The target was a luciferase domain-containing protein from Planotetraspora.

Target sequence: MSVSGIARQSMASRVLKQLETWPECRTGTAVCGSGAGVSVGARQILHLHTGNEAELWLTVPLIERMRPALESAQQVALEPHRDWIGIRLDTEDDADLLVALFSLAIRTHDEAEPEPEMSECLAG

Starting binder: MITEKEKRERIGAVLLAILKEEYGVDDEQLEEFVEKYADEEVKEKYERYLREGEKGLADFLIFLARKNGYKIYQKFKNN

Folding the sequences together gives this model.
């Protein structure tokens, strides 16, 4: 197959280990059923799926403000009118980008009014 | 075809947008953060960014995020 899996650590696992050290964060099983999830408060805002694919919950206004930069980044997947974005984690640089976006997500949700509606991640 | 360098530059653009557009970080605040909180490796990347402009920007922002992501969050989340 590809390079051996002996002691190999995925980028998703590396991100999870990093975020577990943040006092605001709790880890668990993703509510979508695929992989791990990271929660802040009562909201699970990050999903780390098998295959080194992540999904991060933002807001539509934030995504629209950042759209030019987000669209230019090849690892980022956007869907029209959705408040989750996808991020492929092929390299350590991708993982660093995800962590920075996760920091922004925490701030964004802290500033938003409580969400009366549930939003679903992009996982299929 | 997009090169590895171009991929890093696009990551840098997102990181810059986070700092400047969403957190409102200006150059003075960034300099202060680097002086007080960054390790020697990040400081070295910052100095290269100051000398070379955009050519060094992505390297600096990626290393800053890697080394100081939680501190950046804590420093600027209440700005």
């Amino acid at each position: 197959m590809s390079v051996s899996g002996i002691a190999r650590q995925s980028m998703a696992s590396r991100v999870l280990k990093q975020l577990e050290t943040w006092p605001e964060c709790r880890t668990g099983t993703a509510v979508c059923g695929s992989g791990a999830g990271v929660s802040v408060g009562a909201r699970q805002i990050l999903h780390l799926h098998t295959g080194n694919e992540a999904e991060l919950w933002l807001t539509v206004p934030l995504i629209e403000r950042m759209r030019p930069a987000l669209e230019s980044a090849q690892q980022v997947a956007l869907e029209p009118h959705r408040d989750w974005i996808g991020i492929r984690l092929d390299t350590e640089d991708d993982a660093d980008l995800l962590v920075a976006l996760f920091s922004l997500a925490i701030r964004t949700h802290d500033e938003a009014e409580p969400e009366p509606e549930m939003s679903e991640c992009l996982a299929g | 075809m997009i090169t590895e360098k171009e991929k890093r530059e696009r990551i840098g653009a997102v990181l810059l947008a986070i700092l400047k557009e969403e957190y409102g970080v200006d150059d003075e605040q960034l300099e202060e953060f680097v002086e007080k909180y960054a390790d020697e490796e990040v400081k070295e990347k910052y100095e290269r960014y100051l000398r070379e402009g955009e050519k060094g920007l992505a390297d600096f922002l990626i290393f800053l995020a890697r080394k100081n992501g939680y501190k950046i969050y804590q420093k600027f989340k209440n700005n």

All structures and outcomes were computed rather than measured, with each effect judged by comparing predicted interfaces.

## Candidate 1

The binder's swaps were R to A at position 8 and R to E at position 66. Both arginines had formed salt bridges with target D93, and R66 also with D96. The candidate ranked far worse and could not be placed reliably. Removing positive charges and adding an acid probably clashed with this acidic patch.

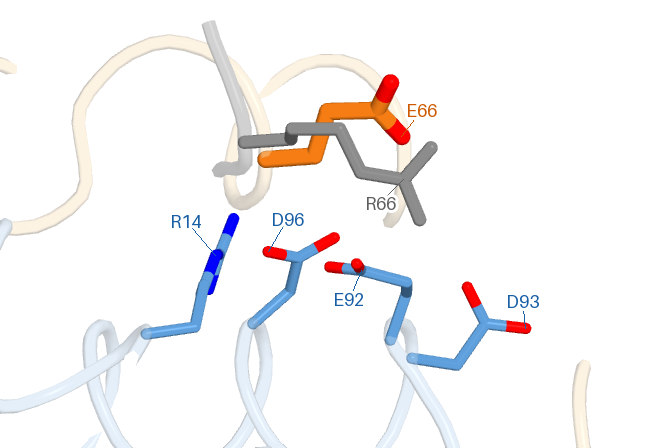
R to E at position 66, old side chain gray and new orange, with target R14, E92, D93 and D96 in blue. Only one of the repeated predictions is pictured each time, with dashes for its possible hydrogen bonds; a bond that most other predictions lack is treated as absent in the text.

## Candidate 2

This candidate combined E to R at position 22, Y to Q at 23, R to E at 66 and Q to H at 74. On the target, the old residues had respectively touched L104 and R107, grazed S103 and R107, paired with D93 and D96, and hydrogen-bonded to E24. The calculation strongly disfavored the set and left the binding geometry uncertain. Charge repulsion at binder positions 22 and 66 was a plausible cause.

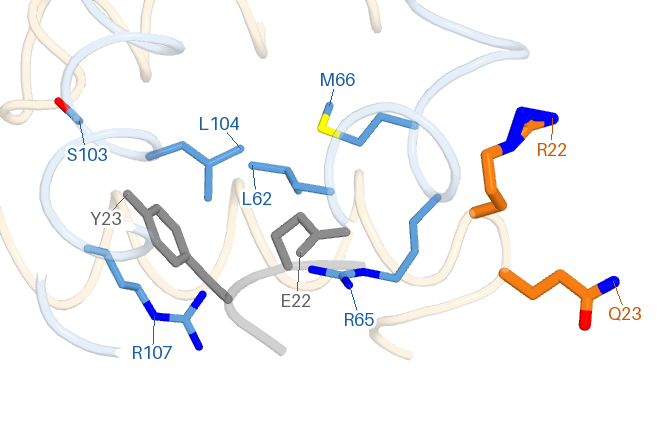
E to R at position 22 and Y to Q at 23, overlaid on the earlier pose near target R65, S103, L104 and R107.

## Candidate 3

G to Q at position 69 came with Y to F at 73, both in the binder's fourth helix. The glycine had brushed target W22 and S103, while the tyrosine had rested against S103 and I106. The pair ranked better and became the parent sequence. Neither new residue held a steady contact, but binder I18 reached target M66, binder A65 met target D96, and binder Q74 hydrogen-bonded to the target's S103 backbone. Replacing a flexible glycine may have steadied the helix, although neither swap was tested alone.

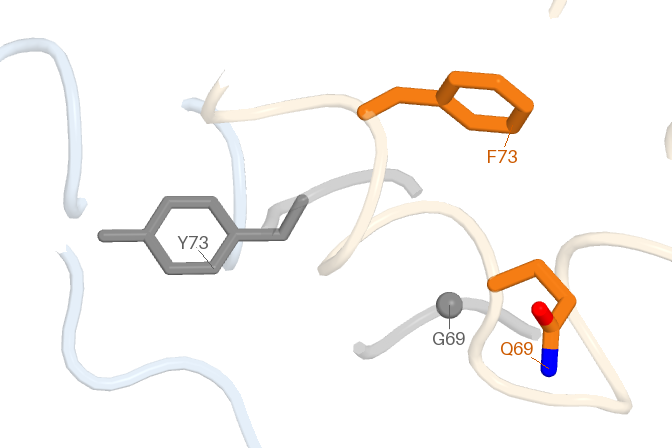
Y to F at position 73 and G to Q at 69, with the old binder overlaid on the new pose.

## Candidate 4

The swaps were R to K at position 8, which had paired with target D93, and F to Y at 73, which had lacked a stable partner. The result scored below the parent sequence. Lysine kept the salt bridge and tyrosine stayed unengaged, while binder E21 replaced E22 against target L62 and R65. The contacts gave no clear explanation.

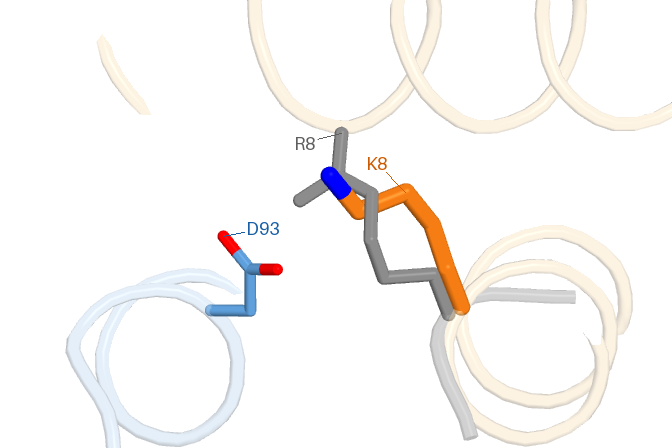
R to K at position 8, with target D93.

## Candidate 5

Here the swaps were D to T at position 26, E to R at 47, N to Y at 68 and F to Y at 73. Only the asparagine had held a steady contact, with target W22. Together they were predicted to stabilize the complex, and all were carried into the parent sequence.

Binder Y73 now lay against target S103, I106 and R107, while the other new residues had no lasting partners. Binder E22 gained a salt bridge to target R107, and binder R66 and Q69 reached target E92 and V99, respectively. Better seating of the fourth helix seemed likely, but no single swap could take the credit.

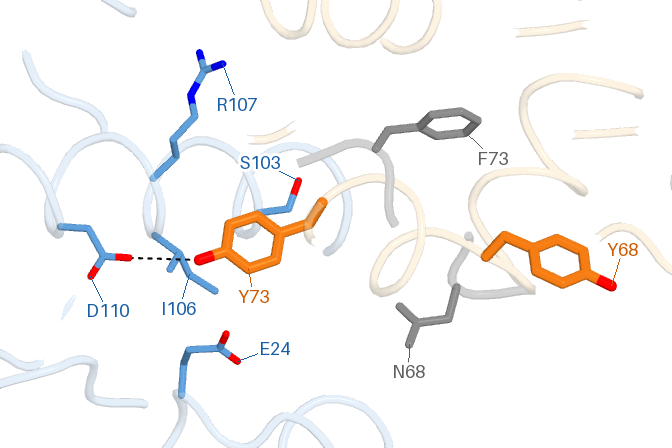
F to Y at position 73 and N to Y at 68, with the old binder overlaid on the new pose near target S103, I106 and R107.

## Candidate 6

Q to A at position 69 accompanied K to R at 77. The glutamine had touched target V99 and A100 and hydrogen-bonded to S103, and the lysine had leaned on R107. The modelled interaction got weaker. Alanine met target W22 instead, and arginine only skimmed E24 and D110. Losing the lysine's packing may have mattered, though the swaps were not separated here.

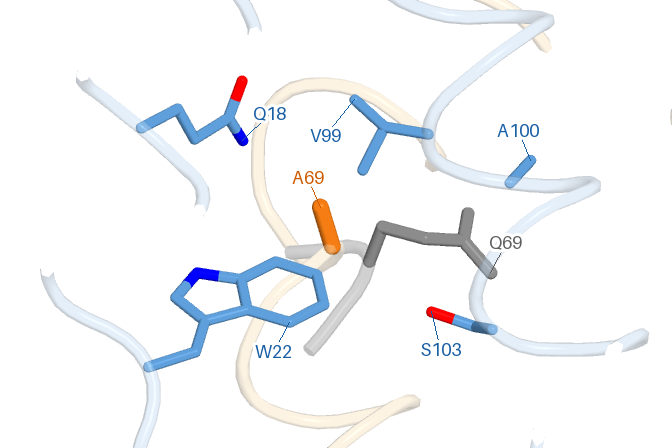
Q to A at position 69, with target W22, V99, A100 and S103.

## Candidate 7

This candidate carried R to K at position 8, E to R at 9, R to K at 10 and R to E at 47. Binder R8 had paired with target D93, binder R10 had hydrogen-bonded to the target's S72 backbone, and the others had lacked steady contacts. It ranked about level with the parent sequence, which was retained. The lysines grazed D93 and rested on S72, suggesting some tolerance for looser polar contacts there.

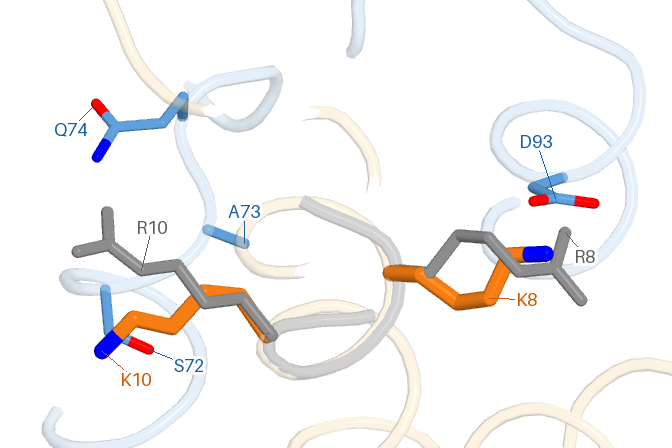
R to K at positions 10 and 8, with target S72, A73, Q74 and D93.

## Candidate 8

K to Y at position 7 joined Q to A at 69. The lysine had been unengaged, whereas the glutamine had contacted target V99, A100 and S103. Predicted stability hardly moved, and neither swap was kept. Tyrosine reached target Q75 and hydrogen-bonded to D94, and alanine touched W22. Either the gains offset the losses or the glutamine's contacts contributed little.

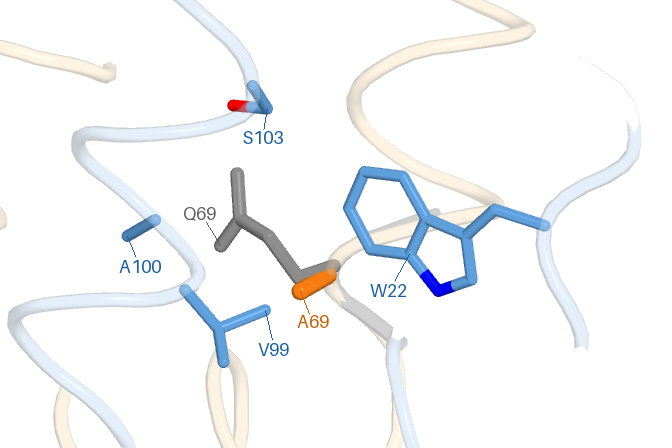
Q to A at position 69, near target W22, V99, A100 and S103.

## Candidate 9

The swaps were I to K at position 11, E to A at 22, R to Q at 66 and Y to Q at 70. On the target, isoleucine had touched Q75, D93 and L97; glutamate had bridged R65 and R107; arginine had paired with E92, D93 and D96; and tyrosine had covered W22, P23 and E24. The candidate scored far below the parent sequence. Those salt bridges vanished, binder K11 touched only target D93, and binder Q70 only target W22. The combined loss of charge pairing and packing was probably responsible.

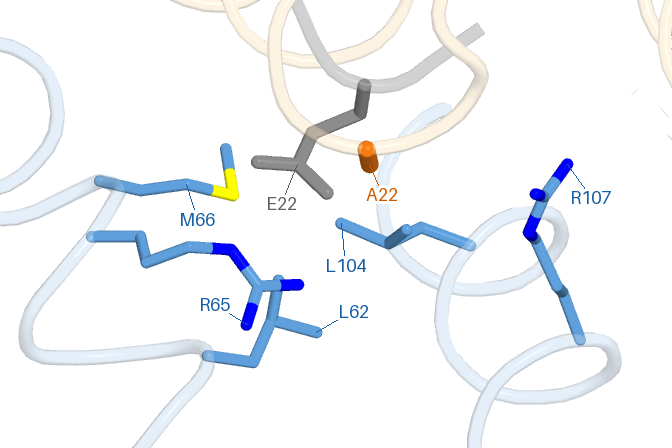
E to A at position 22, with target L62, R65, M66, L104 and R107.

## Candidate 10

E to K at position 31, which had no regular target partner, came with Q to A at 69, which had contacted target V99, A100 and S103. The calculation showed no real preference, so the parent sequence stayed. Lysine found no partner and alanine again met target W22, suggesting that the glutamine's hydrogen bond was dispensable.

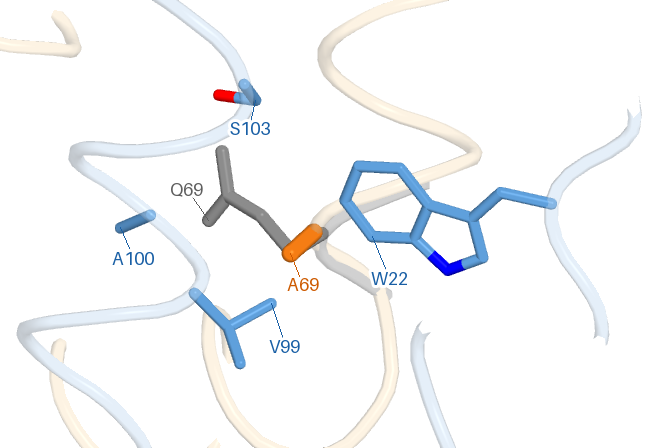
Q to A at position 69, beside target W22, V99, A100 and S103.

## Candidate 11

The binder's first helix received E to R at position 9, R to K at 10, V to I at 14 and Y to F at 23. Glutamate had been unengaged, arginine had held target S72, valine had touched A69 and L97, and tyrosine had hydrogen-bonded to S103 while lying against L104 and R107. The ranking was essentially unchanged, and the set was dropped. Lysine preserved the contacts with target S72, isoleucine added L70, and phenylalanine retained the packing without hydrogen bonds. These conservative swaps apparently preserved enough of the fit.

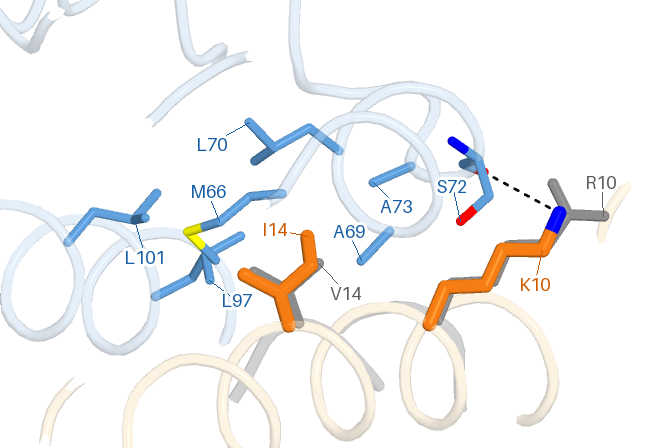
V to I at position 14 and R to K at 10, with target A69, L70, S72 and L97.

## Candidate 12

This candidate combined R to Q at position 8, R to I at 10, R to Y at 66 and Y to A at 73. The arginines had engaged target S72 and the acidic patch, and the tyrosine had covered S103, I106 and R107. The swaps were predicted to destabilize the complex greatly, and no dependable arrangement emerged. Stripping away salt bridges and an aromatic contact together probably left too little anchoring.

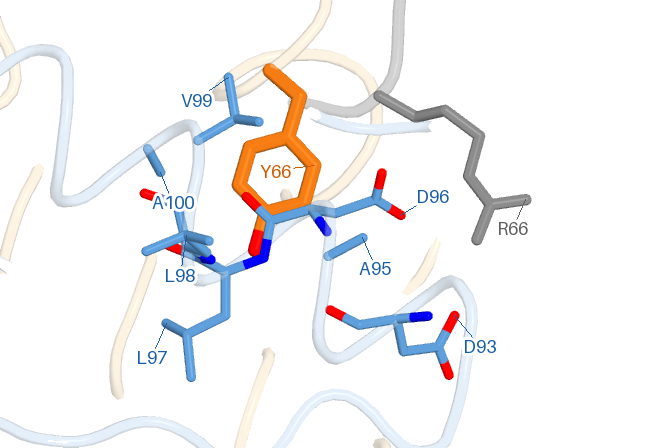
R to Y at position 66, overlaid on the earlier pose near target D93, D96 and L97.

## Candidate 13

E to R at position 22 was paired with Y to R at 73. The glutamate had bridged target R65 and R107, and the tyrosine had lain against S103, I106 and R107. The modelled interaction became much weaker. The binder shifted, its R22 sat beside target R107, and its R73 found no steady partner. Repulsion from this basic patch was a likely cause.

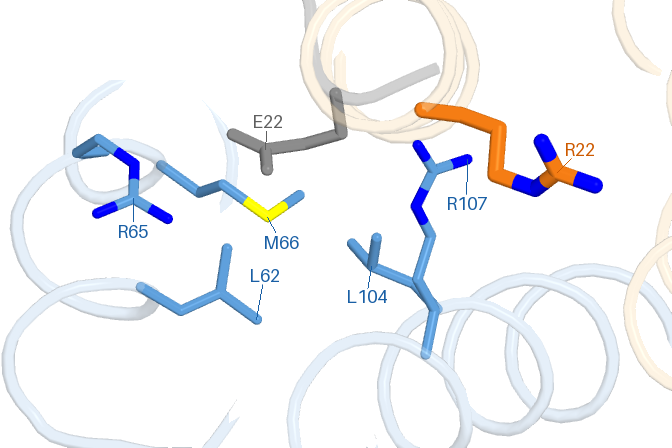
E to R at position 22, with target R65, L104 and R107.

## Candidate 14

The swaps were R to A at position 10, which had held target S72, and Q to E at 69, which had contacted target V99, A100 and S103. This pair ranked far worse. Alanine touched target A73, the new glutamate hydrogen-bonded to Q18 and W22, and binder E22 lost its bridge to target R107. Either shortening position 10 or charging position 69 could have disturbed the fit.

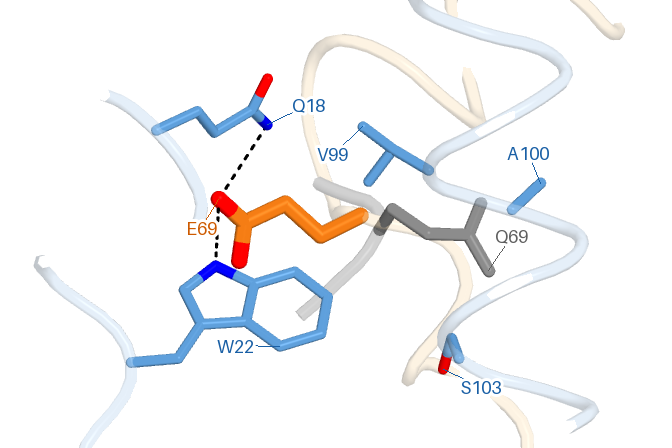
Q to E at position 69, with target Q18, W22, V99 and S103.

## Candidate 15

R to K at position 8 came with R to T at 10, I to R at 11 and I to Y at 62. Binder R8, I11 and I62 had all met target D93, with I11 also touching target Q75 and L97, while binder R10 had held target S72. The calculation disfavored the combination. Lysine only grazed target D93, tyrosine stayed against it, and threonine touched S72 and A73. The new arginine bridged target D93 and D94 but left L97, so added salt bridges perhaps failed to replace hydrophobic packing.

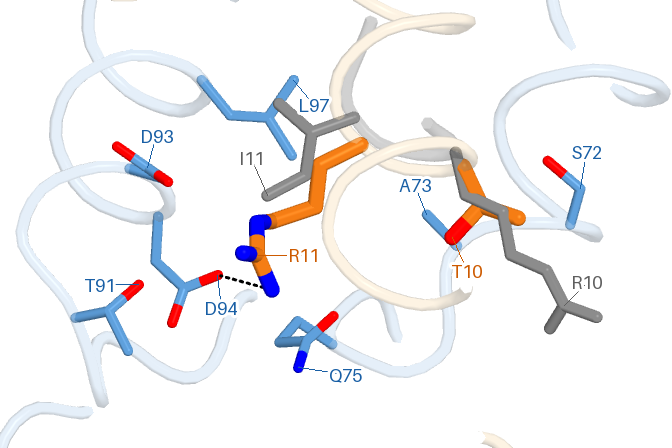
I to R at position 11 and R to T at 10, with target S72, D93, D94 and L97.

## Candidate 16

V to I at position 14 accompanied Y to Q at 23. Valine had touched target A69 and L97, and tyrosine had engaged S103, L104 and R107. The candidate scored about the same as the parent sequence and was not adopted. Isoleucine added target L70, while glutamine merely brushed R107. The tyrosine was perhaps dispensable, or the extra packing compensated.

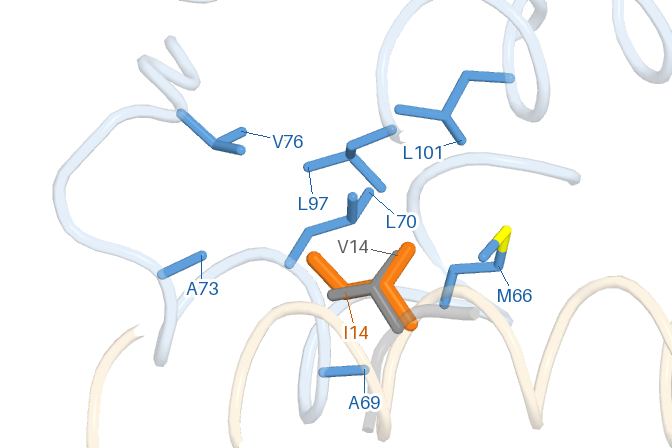
V to I at position 14, with target A69, L70, L97 and L101.

## The resulting design

Candidate 5, which included the swaps from candidate 3, was the best overall and ranked far better than the start, with a confidently predicted interface.

Final binder: MITEKEKRERIGAVLLAILKEEYGVTDEQLEEFVEKYADEEVKEKYRRYLREGEKGLADFLIFLARKYQYKIYQKFKNN

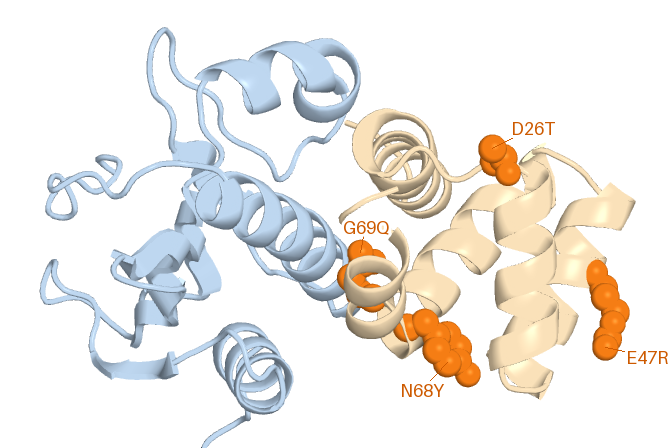
The final complex, with the target pale blue, the binder pale orange and side chains that differ from the start as orange spheres.

The predictions favored a binder whose first and fourth helices matched two oppositely charged target patches. Binder R8 and R66 faced the acidic E92, D93 and D96, while binder E22 faced the basic R65 and R107. Between them, hydrophobic binder residues at 11, 14, 15 and 18 covered the target surface around L97, L101 and L104. Binder Y70 and Y73 added aromatic packing near target W22 and I106.

In the combinations tried, the calculation tolerated lysine at binder position 10, isoleucine at 14, phenylalanine or glutamine at 23, and usually alanine at 69. It disfavored sets that removed or reversed the charge at 22 or 66, put a charge at 11 or 69, or took the ring from 73. Because swaps always came in groups, these preferences for individual positions remained inferences.